A glutamine on one of the target's helices stood out in this site, making hydrogen bonds with three backbone positions of the starting antibody Fv. The target was a carrier domain-containing protein from Enterobacterales, or possibly one domain of it.

Target sequence: MNEVDLDDVNKEQVKVLALQQYIVWLQDVLEKSVSAEDNFLDIGGHSMIAIALNERVRNEFNLTLSMERLYNSTLSETFYSTK

Starting Fv: VH: EVQLVQSGAEVKKPGASVKVSCKASGYTFTNYVIHWVRQAPGQGLEWIGGIYPLGGIAVYRRKFQGRVTMTADTSTSTVYMELSSLRSEDTAVYYCARFDIRYGLDVWGQGTLVTVSS VL: DVQVTQSPSSLSASVGDRVTITCRSSQSSQDEDIKDYLSWYLHKPGKAPQLLIYEDTKLQSGVPDRFSGSGSGTDFTLTISSLQPEDFATYYCMQTEGLIGTFGQGTKVEIK

Predicted structure:
Amino acid sequence: MNEVDLDDVNKEQVKVLALQQYIVWLQDVLEKSVSAEDNFLDIGGHSMIAIALNERVRNEFNLTLSMERLYNSTLSETFYSTK
Amino acid sequence: EVQLVQSGAEVKKPGASVKVSCKASGYTFTNYVIHWVRQAPGQGLEWIGGIYPLGGIAVYRRKFQGRVTMTADTSTSTVYMELSSLRSEDTAVYYCARFDIRYGLDVWGQGTLVTVSS
Amino acid sequence: DVQVTQSPSSLSASVGDRVTITCRSSQSSQDEDIKDYLSWYLHKPGKAPQLLIYEDTKLQSGVPDRFSGSGSGTDFTLTISSLQPEDFATYYCMQTEGLIGTFGQGTKVEIK
Repeated sequence: MNEVDLDDVNKEQVKVLALQQYIVWLQDVLEKSVSAEDNFLDIGGHSMIAIALNERVRNEFNLTLSMERLYNSTLSETFYSTK
Repeated sequence: EVQLVQSGAEVKKPGASVKVSCKASGYTFTNYVIHWVRQAPGQGLEWIGGIYPLGGIAVYRRKFQGRVTMTADTSTSTVYMELSSLRSEDTAVYYCARFDIRYGLDVWGQGTLVTVSS
Repeated sequence: DVQVTQSPSSLSASVGDRVTITCRSSQSSQDEDIKDYLSWYLHKPGKAPQLLIYEDTKLQSGVPDRFSGSGSGTDFTLTISSLQPEDFATYYCMQTEGLIGTFGQGTKVEIK
């Protein structure tokens, strides 16, 4: 089979790209370094930030982040668990 | 200082495999993708693939699909690219580069010469 | 797959000349979830490539402002307003579509 299905490649790419962008936005808002392995609340995130940035994720990447996961897991785990 | 340091030059025979390492330092390894790019003698830059270290999510150029494997070790901040079934046309300098979707390939390794000769 | 075509393949110029290099992609991404970006690189023999322009038109930190990028969609231009001796090199554009990168074939800028 010589065909490559690029649509399957897209499914995981969107989560990686969205996570990378979210980290950039968070670093700008919090004015400090952020790691993909940090917890949102531990690094100083709060509901106003989450509402604003999660809406940007929905608009730019068509992903809906779980607030419960964002608060209770790492940033990377939050994005990977998103449908 | 952000750095990508690659393993040393390799000489291989056709049909062998090569595994090149790329060790990152000076930045948060798990925040970035690593791309691999090569340049054969007299040719332009050719994108091979990219890997995101957390979860080992990799994407390869179709031409290399089935011959290339990229892996990452977050405990050592190191990415590996293995290219199998080597041919003489795989002779090239292989680069790793740090990738961000907006900033592109902003930090590059020093390059690794792979020579494939009979 | 996206195809990226640079023009010209090579050019000869003198120090002080204005140089323009164009890059055309076969398509921009129509996937609503993934945005395309174009970047420009300088490459000299024996050295790693160097990022010049990112996000289509933005100048990388530490790169002289004689370099500029313009364009959008599928047509992009790198301009060197006054060529310097250190600018003789091969220039590449790269379009990214998500994690997938595609280089143009390169433009060699040689001394006349």

Nothing here was measured: the structures and the effects on binding are a prediction model's guesses, presumably sensible ones. Binder residues are marked VH or VL, and unmarked residues belong to the target. Numbering runs sequentially along each chain.

## Design 1: VH N31→Q

In CDR-H1, VH N31 hydrogen-bonded to the backbone of V34 and A36, touched I23 and S35, and bonded to Q20 through its own backbone. With glutamine, predicted affinity was far lower than for the starting Fv, which remained the incumbent. No reliable pose emerged, but the extra methylene probably carried the amide past its partners.

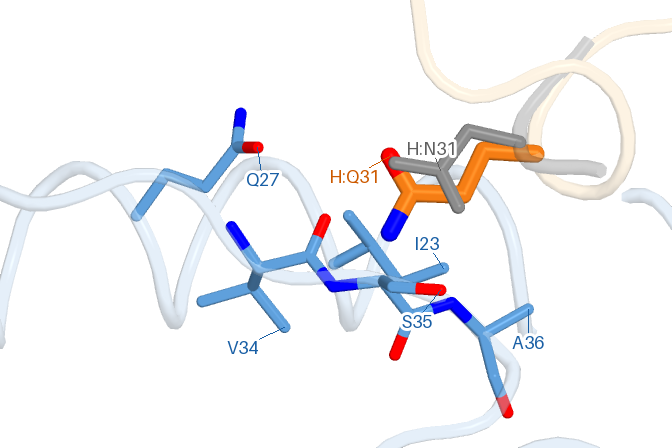
VH N31→Q laid onto the earlier pose beside I23, Q27, V34, S35 and A36, with the old side chain gray, the new one orange and target residues blue. Dashes in these pictures mark polar contacts in a single prediction; the discussion ignores those that don't recur across predictions.

## Design 2: VH F99→E

VH F99, in CDR-H3, met the target only through a backbone hydrogen bond to Q20. The predicted effect of glutamate was strongly negative. The complex could not be placed confidently; perhaps the ring had supported the loop in a way that a charged group could not.

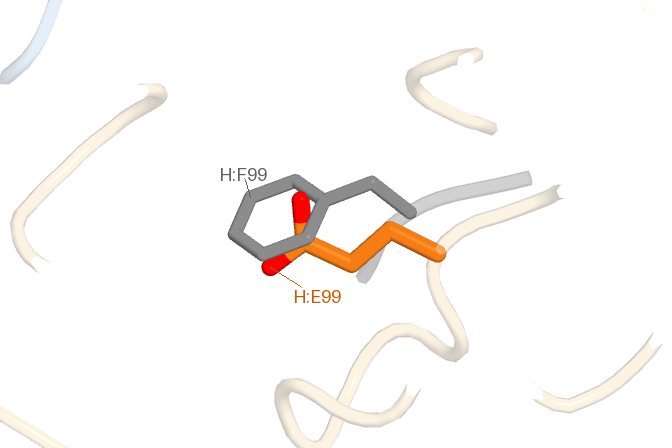
VH F99→E, with no target residue near enough to draw.

## Design 3: VH L54→K

VH L54 of CDR-H2 rested against E37, and its backbone bonded to Y80. Lysine made predicted affinity much lower. No trustworthy pose showed whether it paired with E37, and the position may have depended on leucine's branched, nonpolar shape.

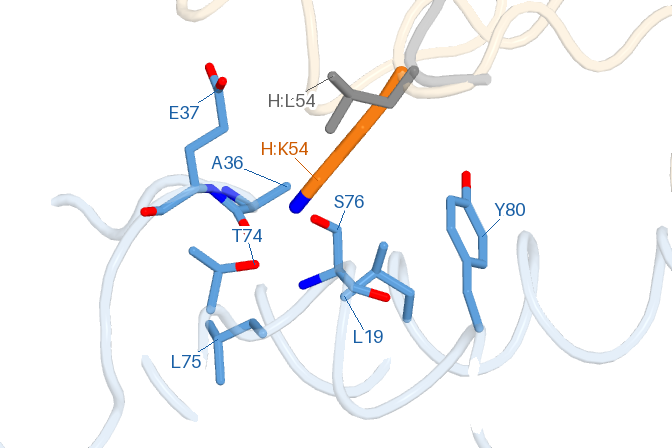
VH L54→K laid onto the earlier pose among L19, A36, E37, T74, L75, S76 and Y80.

## Design 4: VH Y52→E

In the same loop, VH Y52 lay against V16, L19 and Y80. Predicted affinity was lower with glutamate. Its contacts were uncertain, but a carboxylate would be expected to suit this hydrophobic patch poorly.

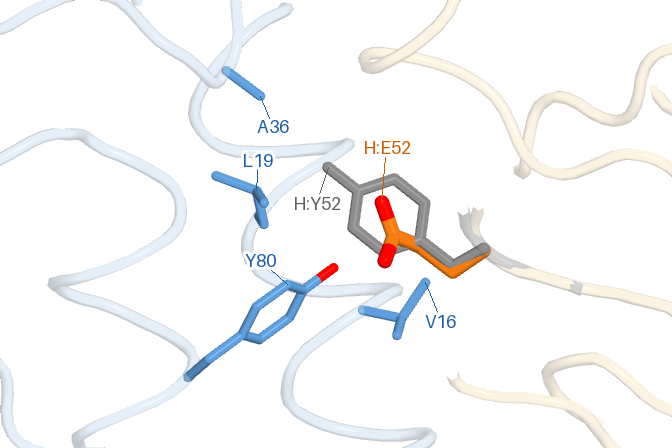
VH Y52→E with V16, L19, A36 and Y80.

## Design 5: VH D100→Y

VH D100 in CDR-H3 touched only Q20. Replacing it with tyrosine had a positive predicted effect, and this design became the incumbent. The tyrosine kept the Q20 contact, hydrogen-bonded to that residue's backbone and reached V24. Elsewhere, VH T30 met E37 and VL I34 met L17. The ring likely helped by covering helix surface beyond aspartate's reach.

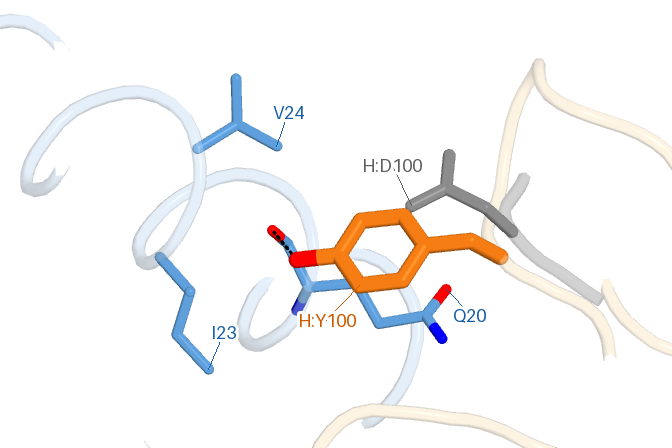
VH D100→Y beside Q20, I23 and V24.

## Design 6: VL Y37→V

VL Y37, in CDR-L1, had no consistent contact with the target. Valine gave a far lower predicted affinity and no dependable pose. Target contacts did not explain the loss, though the tyrosine may have braced neighboring loops.

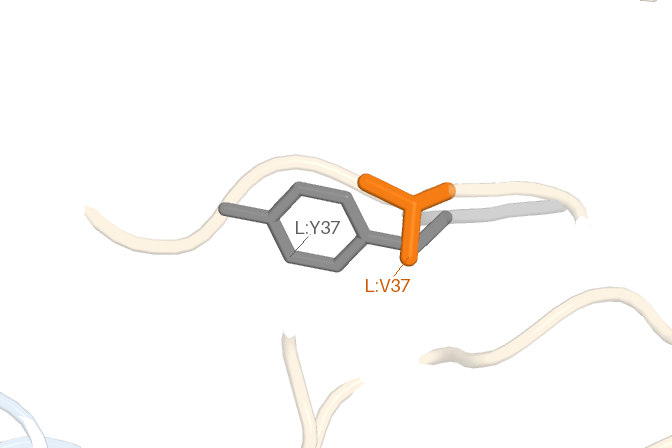
VL Y37→V laid onto the earlier pose, with no target residue in drawing range.

## Design 7: VH Y100→R

The incumbent's VH Y100 covered Q20 and V24 and bonded to the Q20 backbone. For arginine, the predicted effect was negative. The Fv adopted a different pose, in which the new residue formed a salt bridge with E60. That ion pair apparently did not make up for the ring's fit on the helix.

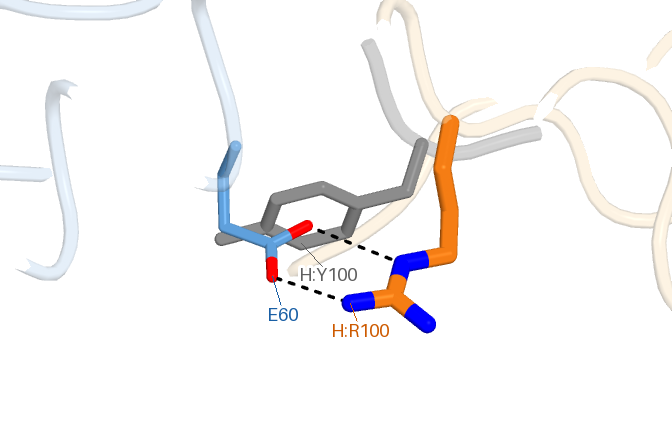
VH Y100→R with E60, the old binder laid onto the new pose.

## Design 8: VL G98→R

VL G98 in CDR-L3 only grazed Q13 and L17. Predicted affinity was higher with arginine, so this replacement joined VH Y100 in a new incumbent. The arginine lay against both target residues, while VH I101 and VL I34 gained contact with F61. No salt bridge appeared, suggesting that the long side chain served mainly to fill space.

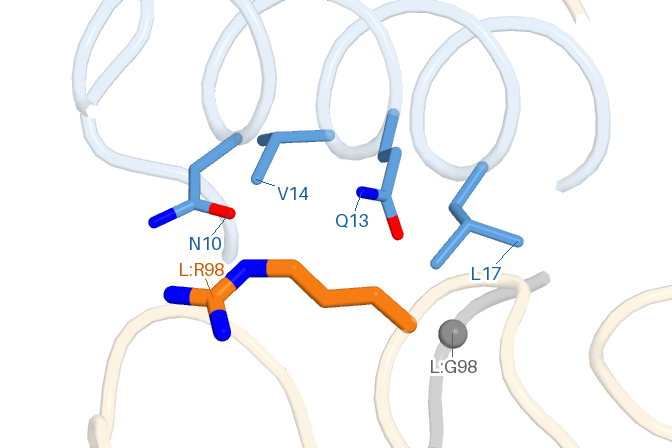
VL G98→R alongside N10, Q13, V14 and L17.

## Design 9: VL L99→T

The adjacent VL L99 pressed against Q13 and L17 and made a backbone hydrogen bond to Q13. Threonine had a large negative predicted effect. It still touched both residues and bonded to Q13, but the backbone bond was gone, as was the packing of VH T30 against E37. A short polar side chain probably filled this spot less well.

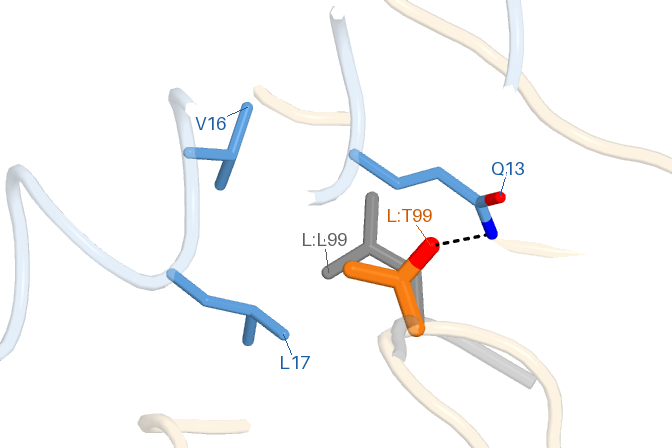
VL L99→T next to Q13, V16 and L17.

## Design 10: VL R98→T

VL R98 spanned Q13 and L17. Exchanging it for threonine left predicted affinity lower. Threonine touched and hydrogen-bonded to Q13 but missed L17, and VL I34 lost F61, although VH I57 picked up V16. Reach seemed to matter more here than an added hydrogen bond.

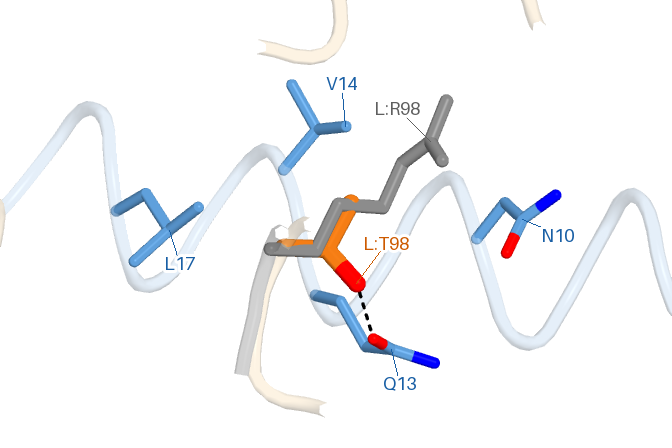
VL R98→T with N10, Q13, V14 and L17.

## Design 11: VH N31→S

In the incumbent, VH N31 bonded to Q20, V34 and A36 and leaned on S35. Predicted affinity came out much lower with serine. The bonds to Q20 and V34 survived, while the A36 bond and S35 contact disappeared. Serine was presumably too small to bridge both backbone sites on the target loop.

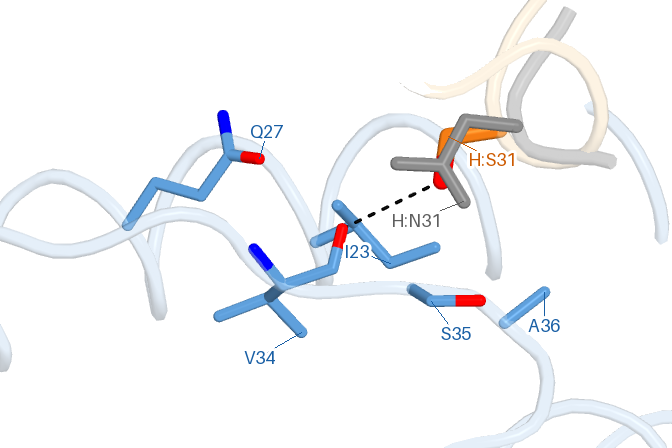
VH N31→S near I23, Q27, V34, S35 and A36.

## Design 12: VH Y52→G

This replacement removed the VH Y52 ring that contacted V16, L19 and Y80. The predicted effect was sharply negative, and the pose was unresolved. Glycine likely left the patch uncovered and may also have loosened CDR-H2.

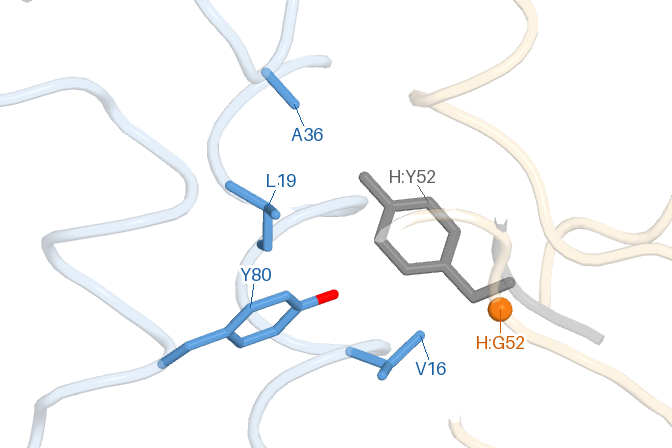
VH Y52→G beside V16, L19, A36 and Y80.

## Design 13: VH N31→I

Isoleucine, similar in size but nonpolar, took the place of VH N31 against V34, S35 and A36. Predicted affinity was far lower. The new residue kept the backbone bond to Q20 and touched I23, but made no bonds to the target loop. VH T30 switched its hydrogen bonding from E37 to S35 and A36, and VH Y100 lost its bond to Q20. Taken together, the three replacements pointed to a need for an amide at exactly asparagine's length.

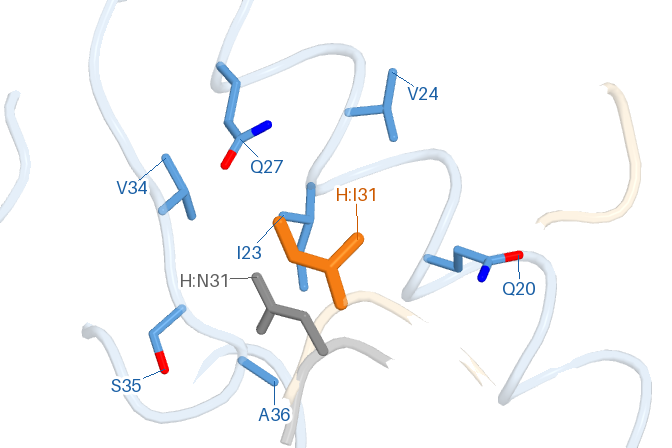
VH N31→I among Q20, I23, V24, Q27, V34, S35 and A36.

## Design 14: VH I101→N

VH I101 in CDR-H3 contacted L17, Q20, Q21 and F61, and its backbone bonded to Q20. Asparagine left predicted affinity essentially unchanged and was not carried forward. It retained L17, Q20 and the backbone bond but gave up Q21 and F61, while VH I57 gained V16. The outer contacts of this side chain therefore appeared dispensable.

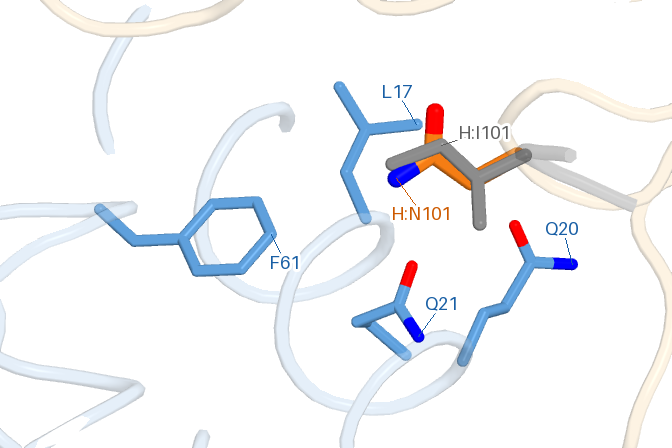
VH I101→N with L17, Q20, Q21 and F61.

## Design 15: VH Y100→G

Glycine replaced VH Y100, whose ring sat over Q20 and V24. The result was a much lower predicted affinity. Glycine scarcely reached Q20, the pose shifted, VH T30 lost E37 and VH I101 lost F61. The ring may have helped seat the whole Fv.

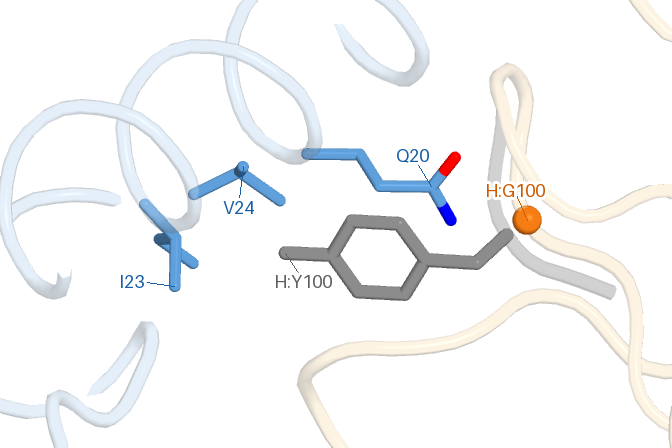
VH Y100→G near Q20, I23 and V24.

## Design 16: VH I101→P

Proline went in for VH I101, which touched L17, Q20, Q21 and F61 and offered Q20 a backbone hydrogen bond. Its predicted effect was strongly negative. Only the L17 contact remained, and VH T30 lost E37, though VL R98 gained N10 and V14. Proline lacks a backbone NH and restricts loop shape. Since asparagine was tolerated, the missing bond to Q20 was the likeliest cause.

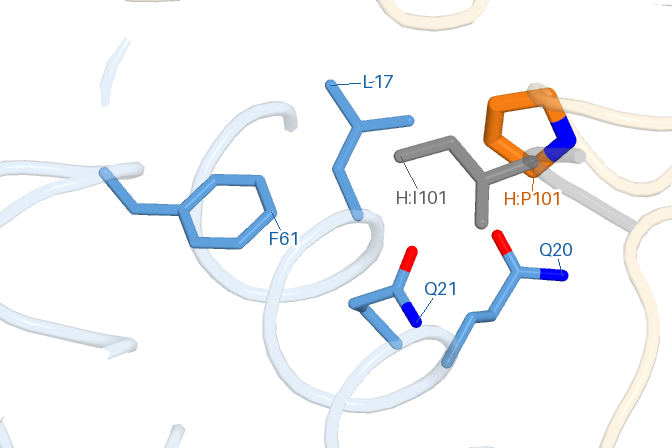
VH I101→P beside L17, Q20, Q21 and F61.

## What the predictions favored

The best was design 8, combining VH D100→Y and VL G98→R, with predicted affinity far higher than the starting Fv's and a confidently modelled interface.

Final Fv: VH: EVQLVQSGAEVKKPGASVKVSCKASGYTFTNYVIHWVRQAPGQGLEWIGGIYPLGGIAVYRRKFQGRVTMTADTSTSTVYMELSSLRSEDTAVYYCARFYIRYGLDVWGQGTLVTVSS VL: DVQVTQSPSSLSASVGDRVTITCRSSQSSQDEDIKDYLSWYLHKPGKAPQLLIYEDTKLQSGVPDRFSGSGSGTDFTLTISSLQPEDFATYYCMQTERLIGTFGQGTKVEIK

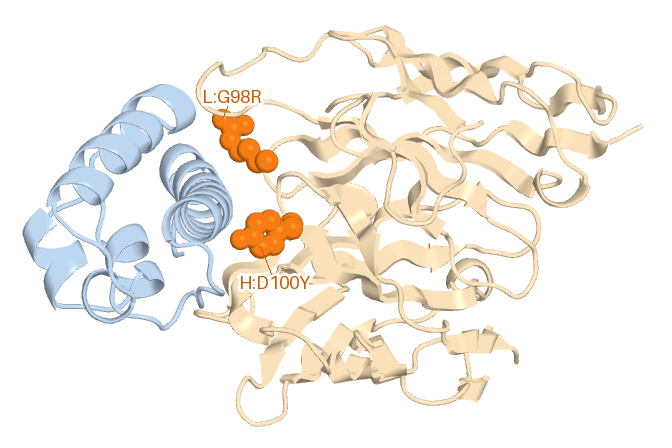
The whole final complex, with the target pale blue, the binder pale orange and the side chains that differ from the start as orange spheres.

The predictions favored a binder that surrounded Q20 with backbone hydrogen bonds from VH 31, 99 and 101. They preferred asparagine at VH 31 for the V34–A36 loop, tyrosine at VH 52 for the V16, L19 and Y80 patch, and tyrosine at VH 100 over Q20 and V24. Against Q13 and L17, they favored a long side chain such as arginine at VL 98 and leucine at VL 99. VH 101 accepted either isoleucine or asparagine.

The changes to avoid were proline at VH 101, glycine or charged residues in place of the two interface tyrosines, lysine for VH L54, and threonine at VL 98 or 99. The rings of VH F99 and VL Y37 also appeared worth keeping, although neither made steady contact with the target.